Target, the CRISPR-associated endoribonuclease Cas2 (Terrabacteria group): MICLVVYDIPNDRLRAKVADICLDYGLERIQYSAFMGELNHNRQSELLQKLRRRVGSQEANLQLFPICDKDARLRREIVVAGDKGCKNRESA

Starting design, an 87-residue minibinder: MSELEMFRLLVAFLRAMYRAQENGEELPSEEARRAARRFLENFEAFAREHPEHARNHVLILSMLRKNFPGKLLEFYDAFLREVKRLA

The site lies mostly on the β-strands of Cas2, where I2, L4, V6, I30, A34, M36 and F65 form a hydrophobic surface together with loop residue I67. Polar groups border it, including target D8, E28, Q31 to S33 and the stretch from D69 to R75. The binder covers the hydrophobic surface with F7 and V11 of helix 1 and L59, I60, M63 and L64 of helix 3.

All structures and binding effects described here are predicted by computation, and none has been measured in the laboratory. Each candidate is made from, and compared with, the best design up to that point, called the working design.

## Candidate 1: V11W and I60Y

The binder with V11W and I60Y is predicted to underperform the starting design by a wide margin. Binder V11 originally rests on target I30 and M36, and I60 on target L4, V6 and F65. The mutant cannot be placed reliably on Cas2. Large aromatic rings may not fit in these spaces, although the two effects cannot be separated. Neither mutation is kept.

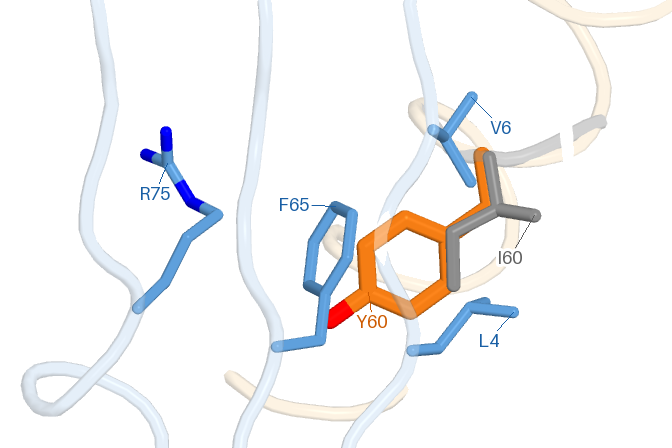
I60Y overlaid on the earlier design's pose, with the old side chain in gray, the new one in orange and target L4, V6, F65 and R75 in blue. These views use one predicted model apiece and draw its polar contacts as dashes; the text follows the consensus of the predictions, so the two can differ.

## Candidate 2: N56Y

The binder bearing N56Y is expected to stick to the target less well than the working design. N56 lies against target F65 and hydrogen-bonds to R75 and the backbone of A72. Tyrosine touches F65 and R75 but makes neither bond, and binder E3 loses its hold on target I67, C68 and D69. Packing appears to be a poor substitute for these bonds, and N56 stays.

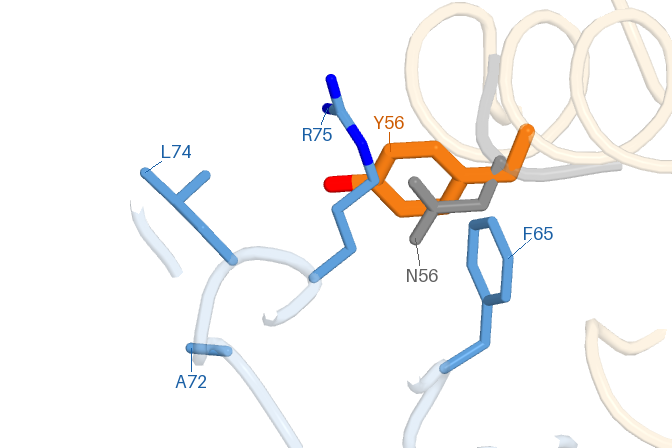
N56Y beside target F65, A72, L74 and R75.

## Candidate 3: N56Q

Computed affinity after N56Q stands below that of the working design. Glutamine still meets target F65, but both hydrogen bonds disappear, as does the contact of binder E3 with target I67. The amide group is the same, so the extra methylene probably carries it out of bonding position. The mutation is discarded.

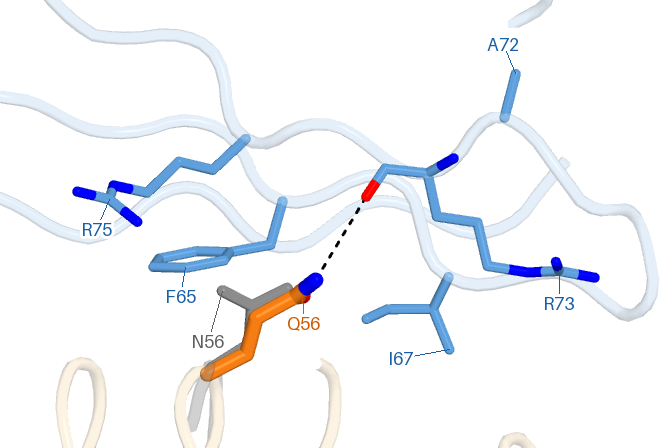
N56Q with target F65, I67, A72, R73 and R75.

## Candidate 4: E52G

In the predictions, the E52G mutant looks like an improvement. E52, in binder helix 3, only grazes target A72 and R73, and glycine merely brushes A72. These contacts do not explain the gain. E52G enters the working design.

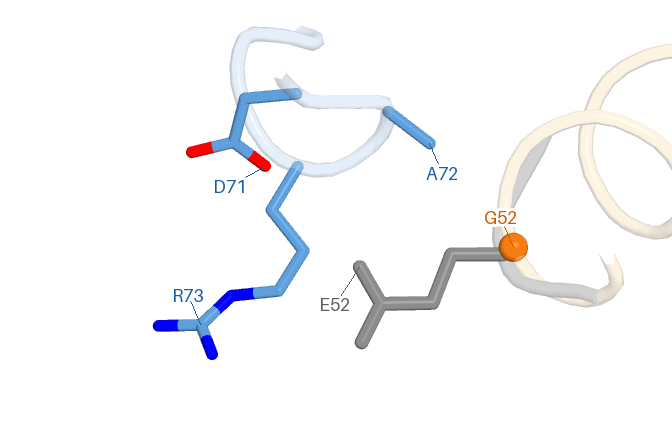
E52G near target D71, A72 and R73.

## Candidate 5: R8E and F68L

The binder bearing R8E and F68L is modelled to engage the target more tightly than the working design does. Position 8 in helix 1 makes no lasting contact with either side chain. In a binder loop, F68 leans on target Q31, whereas leucine has no regular partner. Binder L14 now packs against Q31 and bonds to it through its own backbone, while binder N67 gives up its contacts with Q31 and Y32. This rearrangement may underlie the gain, but neither mutation can be credited alone. Both are carried forward.

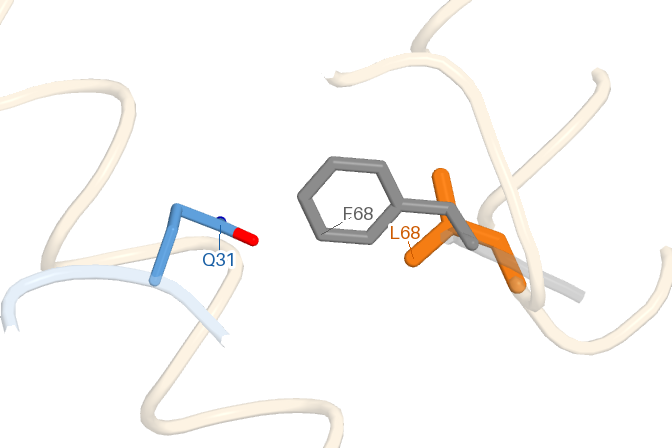
F68L next to target Q31.

## Candidate 6: F7L and M63K

The binder with F7L and M63K is predicted to fall far short of the working design. Binder F7 covers target L4, M36 and I67, and M63 lies across target V6, Y7, N61 and Q63. No dependable binding mode emerges for the mutant. Reduced hydrophobic coverage at 7, a charge brought close to V6, or both could be responsible. The pair is dropped.

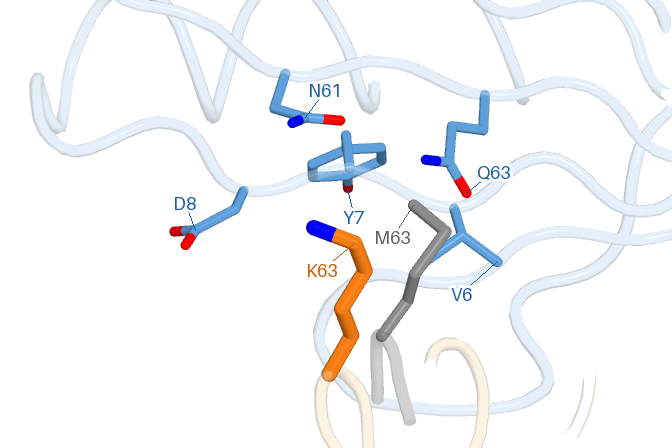
M63K with target V6, Y7, D8, N61 and Q63.

## Candidate 7: Y18R and H53Q

The binder bearing Y18R and H53Q is expected to adhere more weakly than the working design. Y18 in helix 1 spans target R29 through Y32. Arginine bonds to the R29 backbone, but leaves I30 and Y32 and sets its positive charge near that of R29. The hydrogen bonds from binder L14 to target Q31 and from binder E22 to target Y32 also vanish. In helix 3, Q53 keeps the histidine's contact with target A72 and adds a bond to the K70 backbone. The losses cluster around position 18, though neither mutation is isolated, and neither is retained.

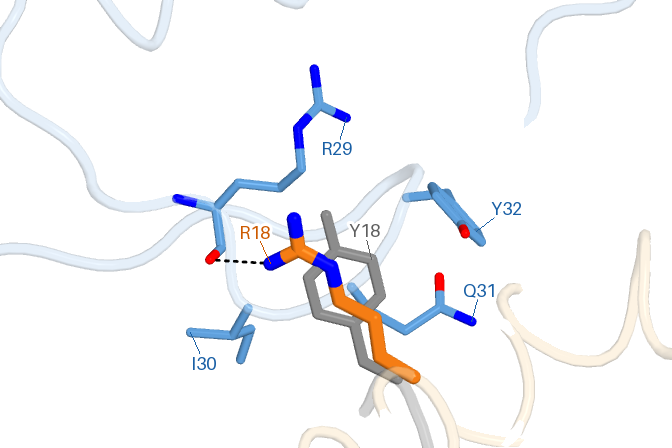
Y18R against target R29, I30, Q31 and Y32.

## Candidate 8: F7G

Predicted affinity after F7G stands far below that of the working design. Glycine removes the ring that covers target L4, M36 and I67, and the binder's position becomes uncertain. This suggests that F7 is a hydrophobic anchor, although glycine may also destabilize helix 1. F7 remains.

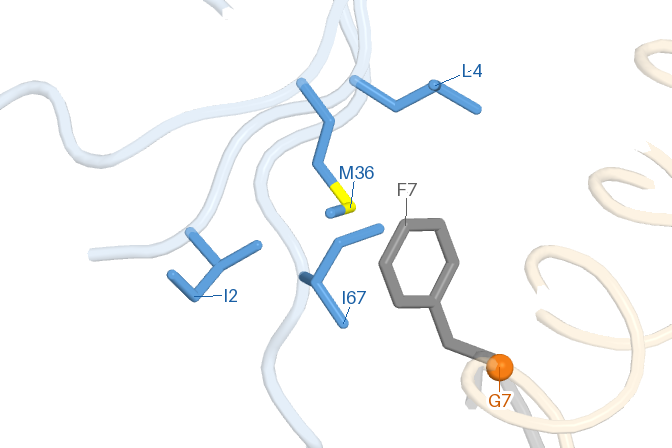
F7G overlaid on the earlier design's pose, with target I2, L4, M36 and I67.

## Candidate 9: R15K and K66R

By computation, the mutant with R15K and K66R looks about equal to the working design. At binder position 15, lysine reproduces the arginine's salt bridge to target E28 and its packing against I30. At 66, in helix 3, arginine forfeits the lysine's salt bridge to target D8 and approaches the target's own R15, a like charge. That seemingly unfavorable change has no evident net cost in this pair. The working design is unchanged.

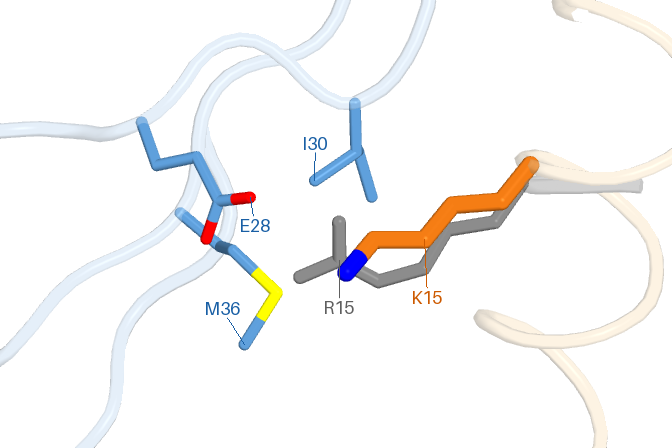
Binder mutation R15K with target E28, I30 and M36.

## Candidate 10: K66T

The binder bearing K66T is modelled to engage the target less tightly than the working design does. Threonine loses the salt bridge to target D8 and scarcely reaches Q31. Binder L14 also disengages from Q31, and binder I60 from target V6. Because candidate 9 loses the same bridge without a net penalty, these wider changes or the absence of a long, positive side chain may matter more than the bridge itself. K66 is kept.

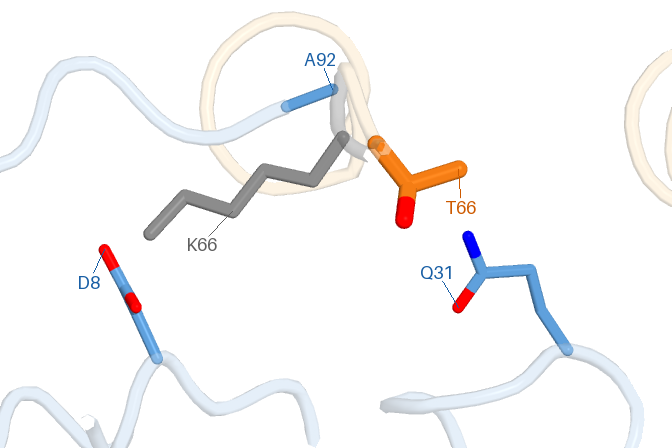
K66T with target D8, Q31 and A92.

## Candidate 11: H53I and N56M

The binder with H53I and N56M is predicted to underperform the working design. Isoleucine lacks the histidine's contact with target A72, and methionine retains F65 but forms neither of the asparagine's hydrogen bonds. Further along helix 3, L59 parts from target Q63 and I60 from target V6. Nonpolar replacements seem ill suited to this edge of the site, and both are set aside.

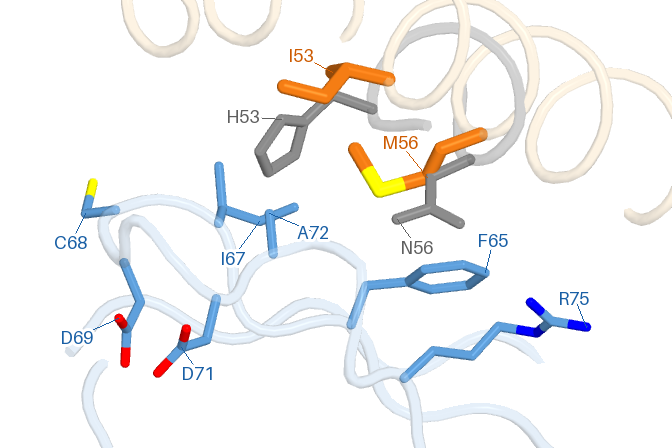
N56M and H53I with target residues including F65, I67, A72 and R75.

## Candidate 12: L64Y

The binder bearing L64Y is expected to stick far less well than the working design. L64 nestles among target V6, Q31, S33 and A34, whereas the tyrosine variant yields no trustworthy complex. The space is probably too small for a phenol ring. Leucine stays.

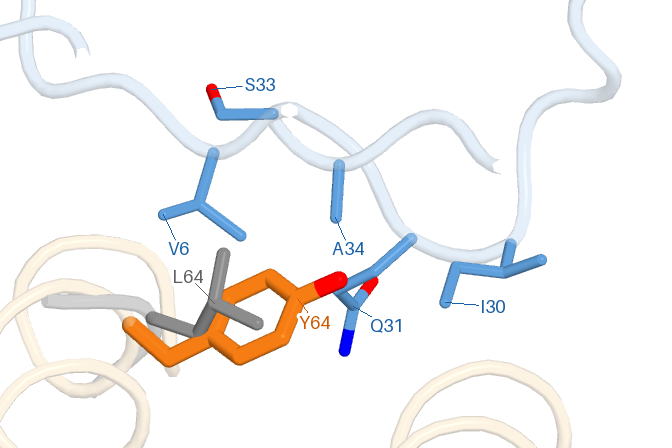
L64Y among target V6, I30, Q31, S33 and A34.

## Candidate 13: Y18R and N56I

Computed affinity after Y18R and N56I stands far below that of the working design. R18 repeats the changes of candidate 7, including the approach to target R29 and the loss of the bonds made by binder L14 and E22. I56 touches target F65 without bonding to A72 or R75, and binder L59 leaves target Q63. Weakening both ends of the interface at once may account for the size of the drop. Neither mutation is adopted.

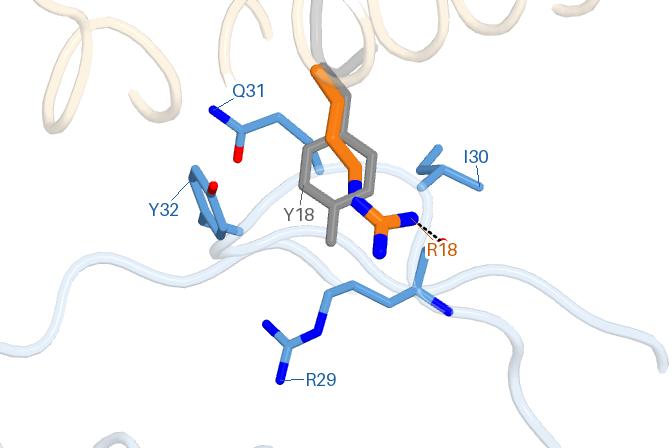
Y18R alongside target R29, I30, Q31 and Y32.

## Candidate 14: Y18F

As modelled, the Y18F mutant looks like a step backward. Phenylalanine covers the same target residues, R29 through Y32, yet binder L14 loses both its packing and its backbone bond to Q31. The hydroxyl may help hold the local geometry, though no direct bond to the target explains its effect. Y18 is retained.

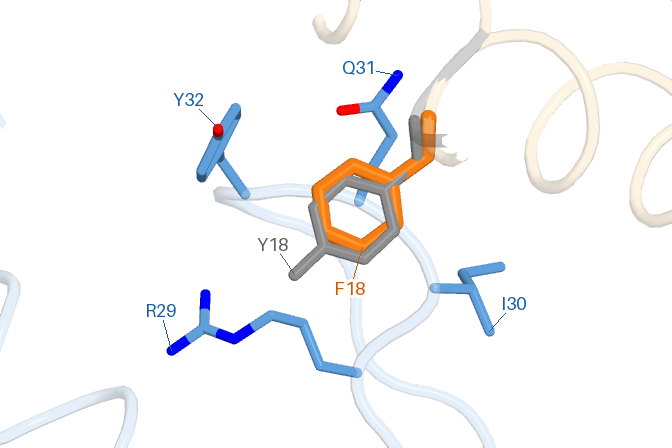
Y18F against target R29, I30, Q31 and Y32.

## Candidate 15: L68Q

The binder bearing L68Q is predicted to engage the target more tightly than the working design does. Where leucine has no lasting contact, glutamine hydrogen-bonds to target Q31, and neighboring binder N67 gains a bond to the backbone of target S33. An amide can both donate and accept hydrogen bonds, which plausibly suits this polar rim. L68Q joins the working design.

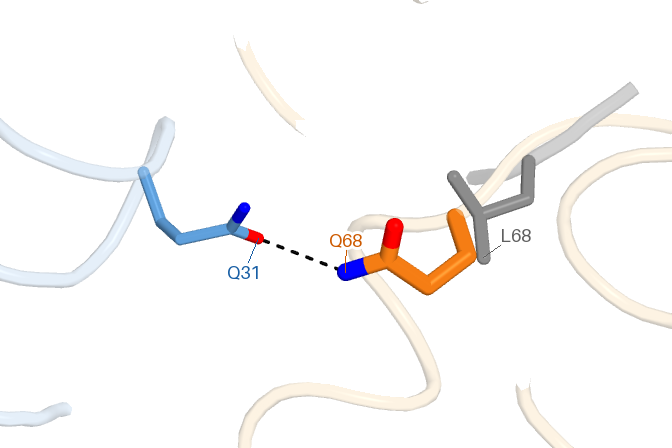
L68Q next to target Q31.

## Candidate 16: L64Q

The binder with L64Q is computed to underperform the working design. Glutamine keeps contact with target Q31 and bonds to the S33 backbone, but gives up the leucine's packing against V6 and A34. Binder N67 loses its own bond to that backbone, and binder N56 its bond to target R75. The new polar contact apparently cannot repay these losses, so L64 remains.

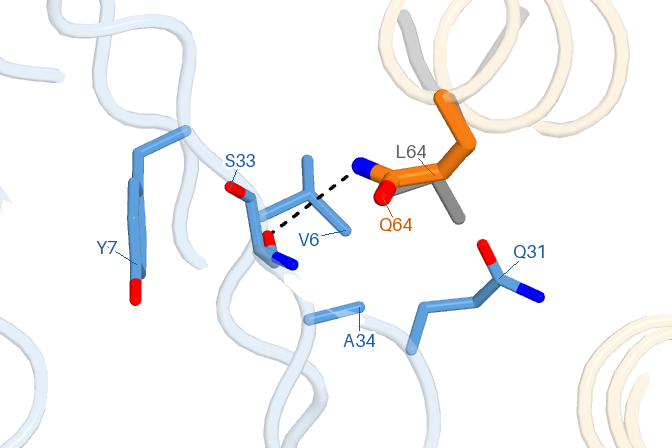
L64Q among target V6, Y7, Q31, S33 and A34.

## Candidate 17: L14V and N56D

The binder bearing L14V and N56D is expected to hold the target less well than the working design. In helix 1, V14 touches target I30 and Q31 but lacks the L14 backbone bond to Q31, which now bonds to the backbone of binder L64. D56 keeps target F65 and forms a salt bridge with R75, but loses the A72 backbone bond, presumably because a carboxylate has no hydrogen to donate. Also lost are the bonds from binder E3 to target D69 and binder N67 to target S33, and the contact of binder F7 with target I2. The cost cannot be assigned to one mutation, and both are dropped.

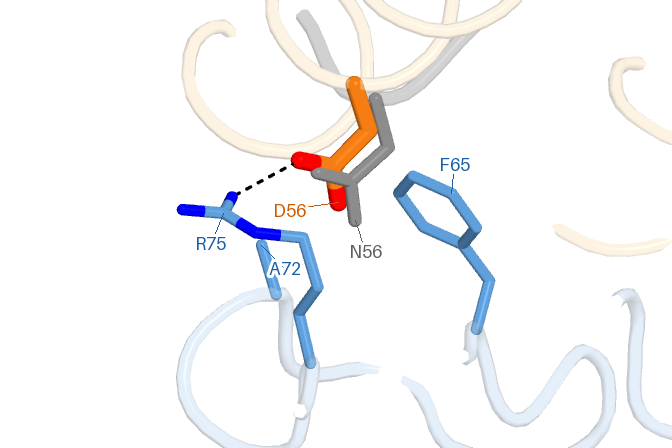
N56D with target F65, A72 and R75.

## Candidate 18: E3N

Predicted affinity after E3N stands roughly level with that of the working design. E3, early in helix 1, rests against target I67 and C68. Asparagine instead contacts D69 and bonds to the C68 backbone, while the bond from the binder's backbone to D69 persists. Binder F7 loses touch with target I2. The gains and losses seem to cancel, and E3 is kept.

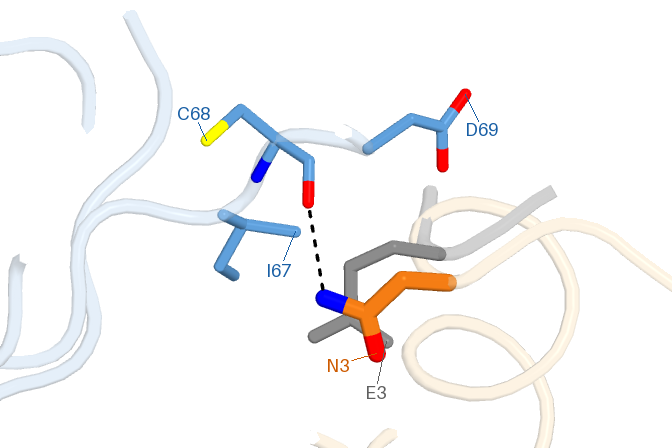
E3N beside target I67, C68 and D69.

## The resulting design

The best design overall is candidate 15, which carries R8E, E52G and F68Q (by way of leucine) and is predicted to bind far better than the starting design.

Its sequence: MSELEMFELLVAFLRAMYRAQENGEELPSEEARRAARRFLENFEAFAREHPGHARNHVLILSMLRKNQPGKLLEFYDAFLREVKRLA

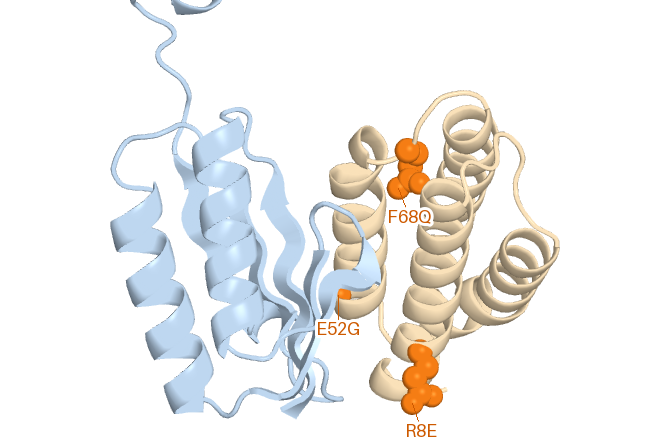
The final complex, with Cas2 in pale blue, the binder in pale orange and the side chains that differ from the start as orange spheres.

## What the predictions favor

At the center of the site, the predictions favor closely fitted hydrophobic side chains: binder F7, V11, I60, M63 and L64. Single mutations support an aromatic anchor at 7 and a medium-sized aliphatic residue at 64, while the evidence for 11, 60 and 63 comes only from pairs.

At the rim, they favor precisely placed polar groups. Asparagine at 56 reaches both target R75 and the A72 backbone, and every replacement tried loses the latter bond. Around target Q31, the preferred binder residues are glutamine at 68 and tyrosine at 18, with the backbone bond of L14 intact. Long, positive side chains appear suitable at 15 and 66, position 3 accepts glutamate or asparagine, and glycine is preferred to glutamate at 52.

The predictions argue against crowding the center with larger aromatics, removing the ring at 7, making 64 polar, shortening 66 to threonine, or replacing N56 or Y18 even with close chemical relatives. A new hydrogen bond or salt bridge is not expected to help when it costs packing and bonds elsewhere in the interface.